The starting design was an 85-residue minibinder that laid two helices against a Pseudomonadota protein, the phage tail assembly chaperone known as E, 41 or 14. All structures and binding outcomes described here were computed predictions, and none was measured experimentally.

Target sequence: MSNETDNVITLENPITRGEQSITVITLMKPNAGTLRGVSLAAVANAEVDALIKVLPRITSPSLTEQEVSALDLVDMVALAGKVVGFLSPASAR

Starting binder sequence: SEEEETRALLTLEKGYRRFLKKALRKFIRLIEDLKRALANGEDLSDEEEKEHKRQLRIYKRGRRRIRRLIRRAERIIARAEAALQ

Here is the predicted structure of the unmutated complex.
Amino acid sequence: MSNETDNVITLENPITRGEQSITVITLMKPNAGTLRGVSLAAVANAEVDALIKVLPRITSPSLTEQEVSALDLVDMVALAGKVVGFLSPASAR
Amino acid sequence: SEEEETRALLTLEKGYRRFLKKALRKFIRLIEDLKRALANGEDLSDEEEKEHKRQLRIYKRGRRRIRRLIRRAERIIARAEAALQ
């Protein structure tokens, strides 16, 4: 099927920036610089504190840490799944 | 090495499984809370009721998906553990 939507998340609960609303997030594959200052083990375990630090670096539009920490649980789970998928050595999941 | 890659995969999937199981428990609790709020909805405005119903649909769908993801992670873990025997 289509691979072009593998890295895109439509938020169930959009992020509000004043009068603007962010609904669609594109995730980019992290590189070594992306993980600077973040425990790889914590990211691998989908720990929330690690995700709050990493997601701003790999989201387009770029989310703030405050916005990530305020995400609805369902949207955090979706984003975490994409991050874990990028770390998988074998498949797109 | 192949063994190192398999151990890395195992570590990743076990962490993800743990996260998913925690999320599943939270989804179940939220679904129960939403059902109670709707059942006691004499204090809910029409807008609040509509939003609660929307969230309930989202979380029920998410619960099914999380359960499928947990089963998939368990299969990957089992295969990786067998490969390390």
């Amino acid at each position: 099927m289509s691979n072009e939507t593998d890295n895109v998340i439509t938020l169930e609960n959009p992020i509000t920036r004043g009068e603007q609303s962010i609904t669609v997030i594109t995730l980019m594959k992290p590189n070594a610089g992306t993980l600077r200052g973040v425990s790889l083990a914590a990211v691998a375990n989908a720990e929330v504190d690690a995700l709050i630090k990493v997601l701003p670096r790999i989201t387009s539009p770029s989310l703030t840490e405050q916005e990530v920490s305020a995400l609805d649980l369902v949207d955090m789970v979706a984003l975490a799944g994409k991050v874990v998928g990028f770390l998988s050595p074998a498949s797109a999941r | 090495s192949e063994e190192e890659e398999t151990r890395a995969l195992l570590t990743l999937e076990k962490g993800y499984r743990r996260f998913l199981k925690k999320a599943l428990r939270k989804f179940i609790r939220l679904i129960e809370d939403l059902k109670r709020a709707l059942a006691n909805g004499e204090d809910l405005s029409d807008e609040e009721e509509k939003e609660h119903k929307r969230q309930l649909r989202i979380y029920k769908r998410g619960r099914r998906r999380i359960r499928r993801l947990i089963r998939r992670a368990e299969r990957i873990i089992a295969r990786a553990e067998a490969a390390l025997q």

The binder's first helix covered a largely nonpolar surface, with Leu12, Tyr16, Phe19 and Phe27 resting on target residues that included Ala44, Ala46, Leu73, Val77 and Val84. Its second helix made more polar contacts, reaching the target loop residues Glu12, Asn13 and Asp72. Each candidate carried mutations in the binder and was compared with the baseline, the best design up to that point.

The first candidate carried Q55E, at a second-helix glutamine that hydrogen-bonded to target Asn13. It scored below the baseline. Glu55 kept no stable contact with the target, perhaps because a carboxylate cannot donate a hydrogen bond as an amide can, and would be repelled by the nearby target Asp72.

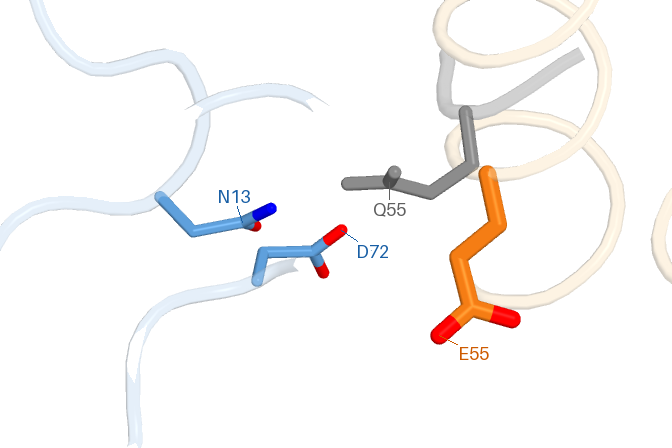
Q55E beside target Asn13 and Asp72, with the old side chain in gray, the new one in orange and target residues in blue. The close-ups each come from a single predicted structure, whose polar contacts are dashed; the text goes by what most predictions agree on, which may be fewer bonds.

G15S and R18H were combined in the first helix, where Gly15 grazed target Ala44 and Asn45, and Arg18 hydrogen-bonded to that same asparagine. The predicted effect was strongly negative. The binder could not be placed reliably on the target, so no new contacts could be read and neither mutation could be singled out.

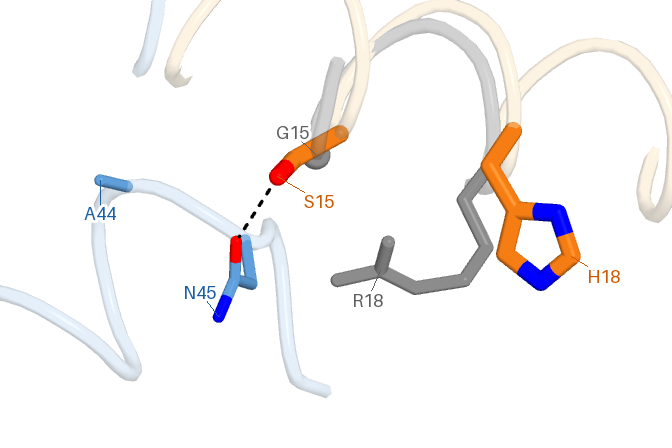
G15S and R18H with target Ala44 and Asn45.

Q55S put a small hydroxyl side chain in place of the amide bonded to target Asn13. This candidate scored far below the baseline, and its position on the target was uncertain. Serine may have been too short to reach the asparagine, although that left the size of the drop unexplained.

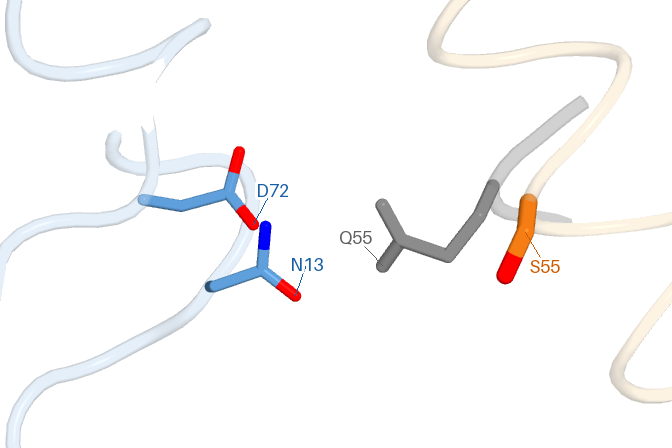
Q55S near target Asn13 and Asp72.

With Q55K, the same partner of target Asn13 became a long, positively charged residue. The predicted effect was negative. Lys55 only brushed target Asn13 and Asp72 and formed no salt bridge. Taken together, the three substitutions suggested that the site suited the reach and hydrogen bonding of a neutral amide.

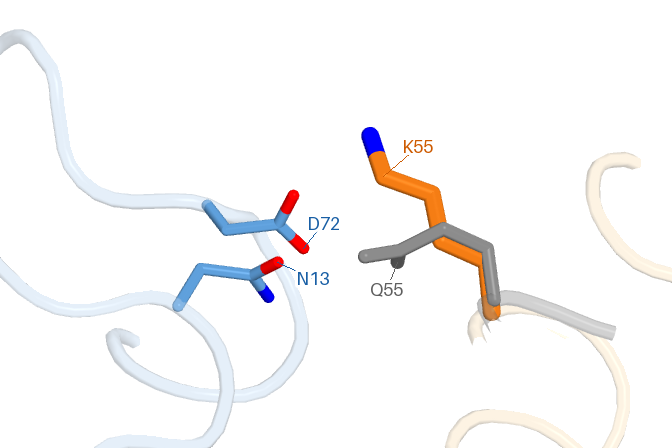
Q55K near target Asn13 and Asp72.

The next candidate paired E13Q with I66T. Glu13, in the first helix, had formed a salt bridge with target Arg93, while Ile66, in the second, had rested on target Val77. The pair scored above the baseline and was carried forward. Gln13 lightly touched target Val84 and Ser88, Thr66 only grazed target Val77, and binder Tyr59 shifted its packing from target Val74 to Asp72. These contacts did not explain the gain, and the share of each mutation was unknown.

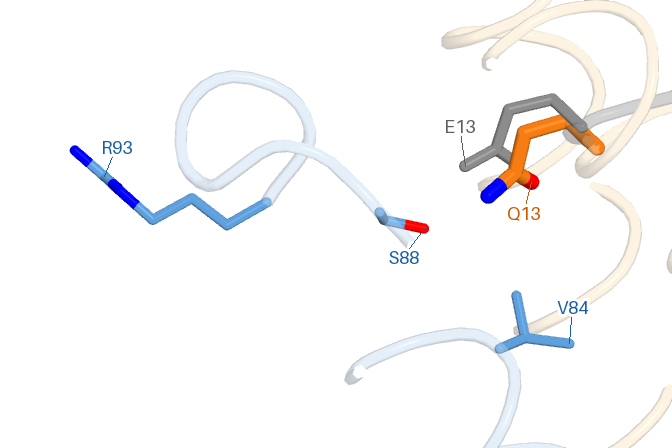
E13Q with target Val84, Ser88 and Arg93.

R65I replaced a second-helix arginine that made slight contact with target Ala78. Its score fell below the new baseline. Ile65 found no lasting partner on the target, which suggested that a short nonpolar side chain offered nothing here to make up for the reach and charge of arginine.

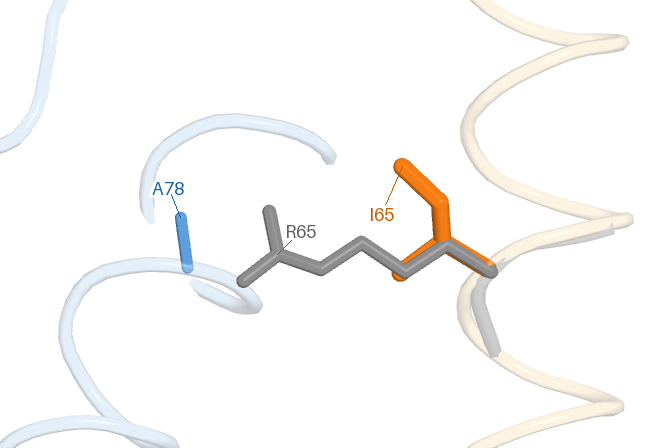
R65I and target Ala78.

F27A removed a first-helix aromatic ring that lay against target Leu73, Val74 and Val77. The predicted effect was negative. Ala27 kept only a marginal contact with target Leu73. Binder Glu5, Tyr16 and Tyr59 gained packing on target Pro89, Ala80 and Val74, respectively, but this apparently did not compensate for uncovering the hydrophobic patch.

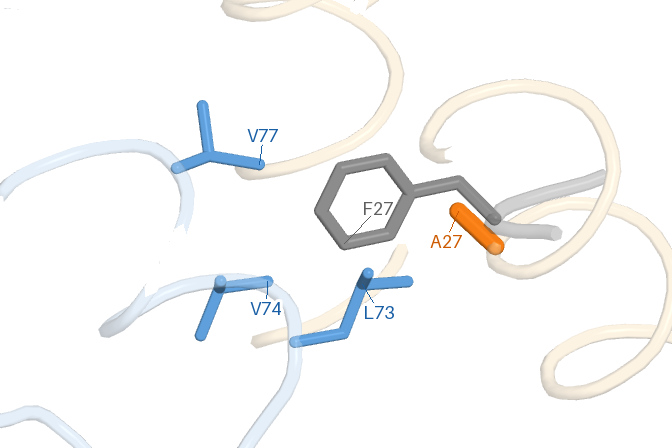
F27A over target Leu73, Val74 and Val77.

Near the end of the second helix, I76F enlarged a residue that just reached target Ala92. The candidate scored about level with the baseline and was not kept. Phe76 made the same faint contact, so the ring probably lay too far toward the edge of the interface to matter.

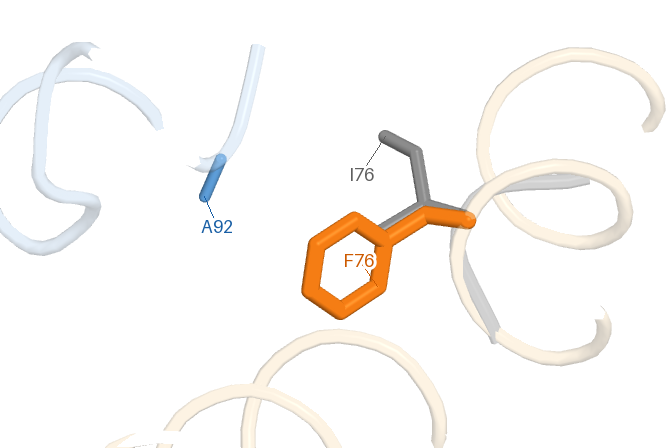
I76F beside target Ala92.

F19V altered a first-helix residue that sat among target Ala46, Val48, Val77 and Ala80. It scored far below the baseline. Val19 packed only against target Ala46, and binder Phe27 also lost its contact with target Val77. Valine was probably too short to bridge the two target segments that the ring had spanned.

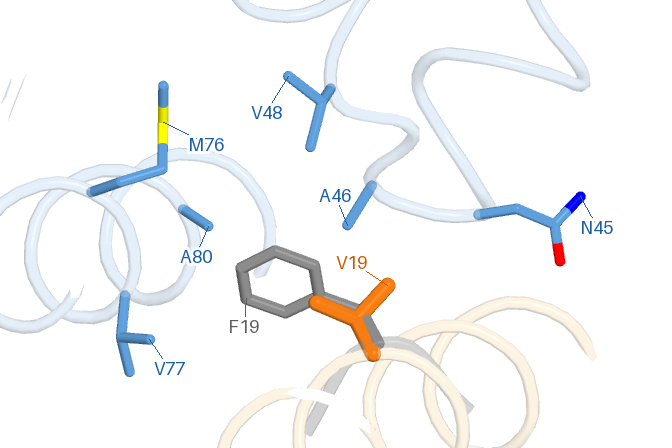
F19V among target Asn45, Ala46, Val48, Met76, Val77 and Ala80.

G15Y and F19Y introduced two tyrosines together. Gly15 had skimmed target Ala44, Asn45 and Ala46, and Phe19 had filled the nonpolar site just described. The predicted effect was roughly neutral, and the baseline stood. Tyr15 lay against target Ala41 and Ala44, and Tyr19 against target Asn45, Ala46 and Val77. Keeping a ring at position 19 may have preserved enough packing, though a gain at one position could have masked a loss at the other.

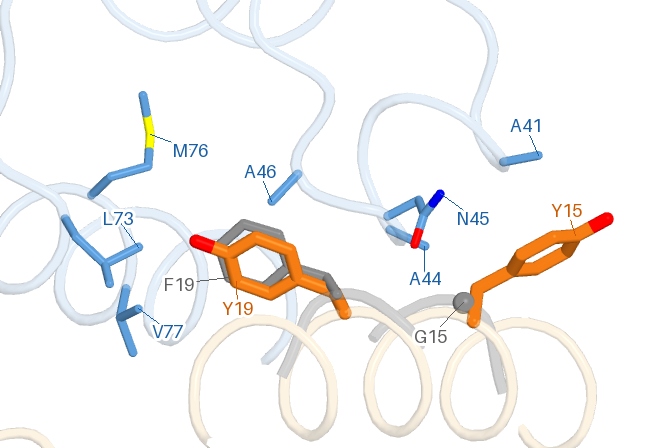
G15Y and F19Y with target Ala41, Ala44, Asn45, Ala46 and Val77.

I76M placed a flexible side chain where isoleucine had lightly touched target Ala92. The score was essentially unchanged, and the mutation was not retained. Met76 had no consistent target contact, again suggesting that this position contributed little.

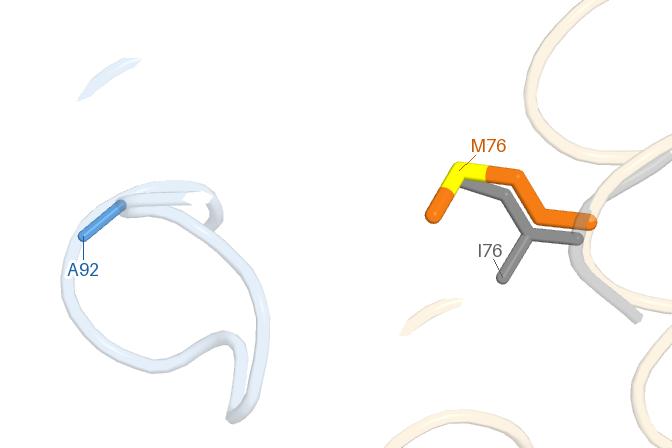
I76M beside target Ala92.

Y16M exchanged the first-helix ring lying over target Gly81 and Val84 for a slender thioether. This candidate scored below the baseline. Met16 held on to the valine alone, and binder Tyr59 stopped packing against target Asp72. Glycine leaves a shallow hollow on a helix surface, which a flat ring probably covered better than methionine could.

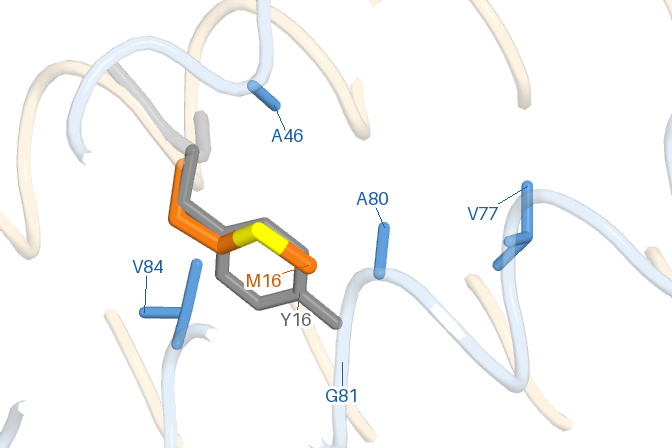
Y16M facing target Ala46, Val77, Ala80, Gly81 and Val84.

R18H and F19A changed adjacent residues, the arginine bonded to target Asn45 and the phenylalanine set among target Ala46, Val48, Val77 and Ala80. Their joint predicted effect was strongly negative. His18 made no sustained contact, and Ala19 scarcely reached target Asn45 and Ala46. Given the result for F19V, loss of the ring was a plausible cause, but the two mutations were not separated.

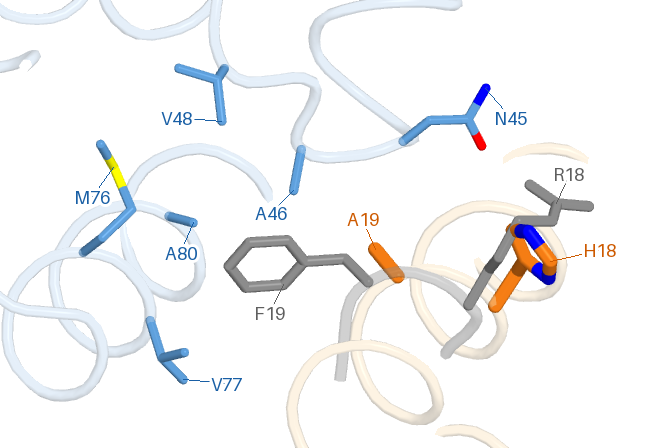
R18H and F19A with target Asn45, Ala46, Val48, Val77 and Ala80.

Q13P replaced the first-helix glutamine that brushed target Val84 and Ser88. It scored below the baseline. Pro13 had no stable target contact. Because proline lacks a backbone amide hydrogen, it may also have disturbed the helix between binder Leu12 and Tyr16.

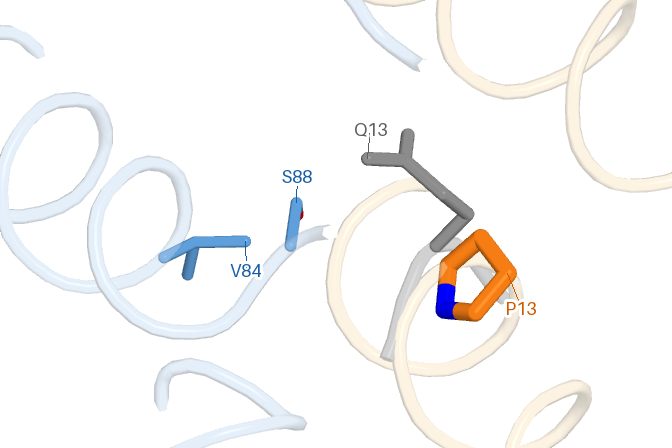
Q13P near target Val84 and Ser88.

L9W and L20I came together in the first helix, where Leu9 rested on target Pro89 and Ala92, and Leu20 grazed target Val77. The candidate scored far below the baseline. Trp9 kept its position's contacts and added target Ser88, but binder Leu12 lost its packing on that serine. Ile20 still only grazed the valine. The indole may have crowded Leu12, although a cost from the β-branched isoleucine could not be excluded.

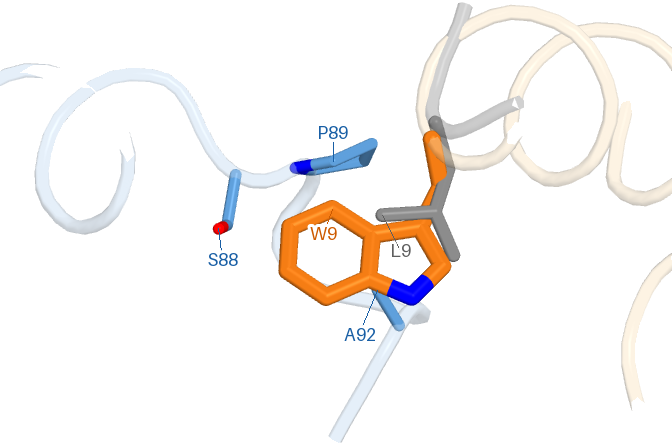
L9W against target Ser88, Pro89 and Ala92.

Y16W enlarged the ring that covered target Gly81 and Val84. The predicted effect was positive, and the mutation joined the baseline. Trp16 kept both contacts and extended to target Ala46 and Ala80. The broad indole probably filled the shallow surface formed by these small residues, in keeping with the order of tryptophan above tyrosine above methionine.

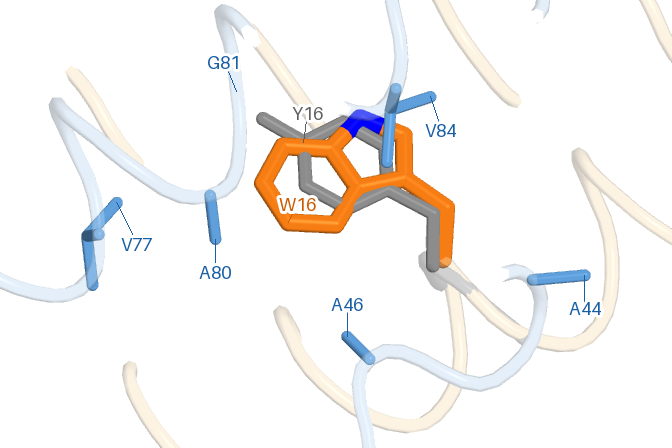
Y16W facing target Ala44, Ala46, Val77, Ala80, Gly81 and Val84.

Y59D replaced a second-helix tyrosine that both packed against and hydrogen-bonded to target Asp72. It scored above the baseline and was kept. Asp59 sat close to the like charge of that aspartate, so its own contact did not account for the gain. Elsewhere, binder Gln55 gained a hydrogen bond to target Asp72, and binder Arg65 formed a salt bridge with target Glu12. Removing the bulky ring may have let the helix settle into these polar contacts.

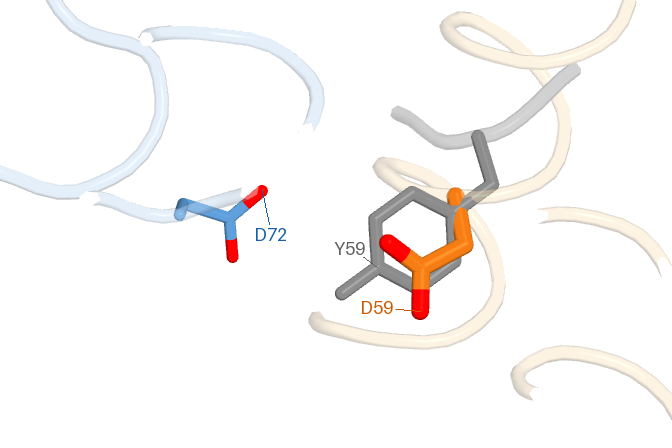
Y59D beside target Asp72.

The best design carried E13Q, Y16W, Y59D and I66T. It scored far above the starting design, and its interface was predicted with confidence.

Final binder sequence: SEEEETRALLTLQKGWRRFLKKALRKFIRLIEDLKRALANGEDLSDEEEKEHKRQLRIDKRGRRRTRRLIRRAERIIARAEAALQ

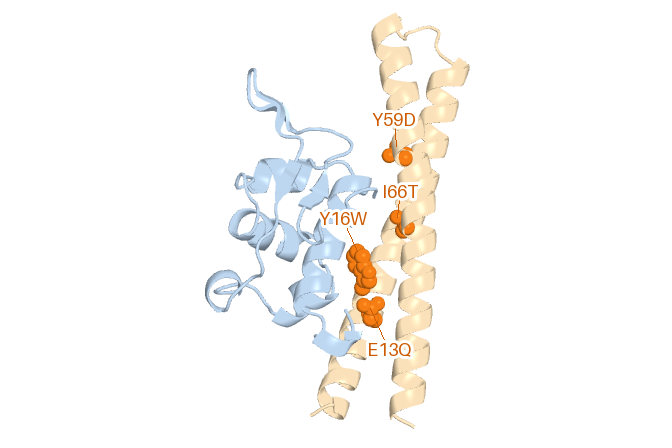
The final complex, with the target in pale blue, the binder in pale orange and side chains that differ from the start as orange spheres.

Overall, the predictions favored a binder that covered the target's nonpolar surface with aromatic side chains from one helix. These were Trp16 over target Ala80, Gly81 and Val84, Phe19 between target Ala46 and Val77, and Phe27 on target Leu73 and Val74. Binder Leu9 and Leu12 continued this strip toward target Ser88 and Pro89. On the second helix, the favored design was mostly polar, with Arg54 and the amide of Gln55 bonded to target Asn13, Arg61 and Arg65 paired with target Glu12, and Ile58 packed against target Glu12 and Val74. Aspartate was preferred to tyrosine at binder position 59, Gln13 and Thr66 were supported only as a pair, and position 76 was indifferent to the residues tried.

The predictions disfavored smaller, nonaromatic side chains at binder positions 16, 19 and 27, charged or short replacements for Gln55, isoleucine in place of Arg65, and proline at position 13. The combination of L9W with L20I also fared poorly, as did both pairs containing R18H.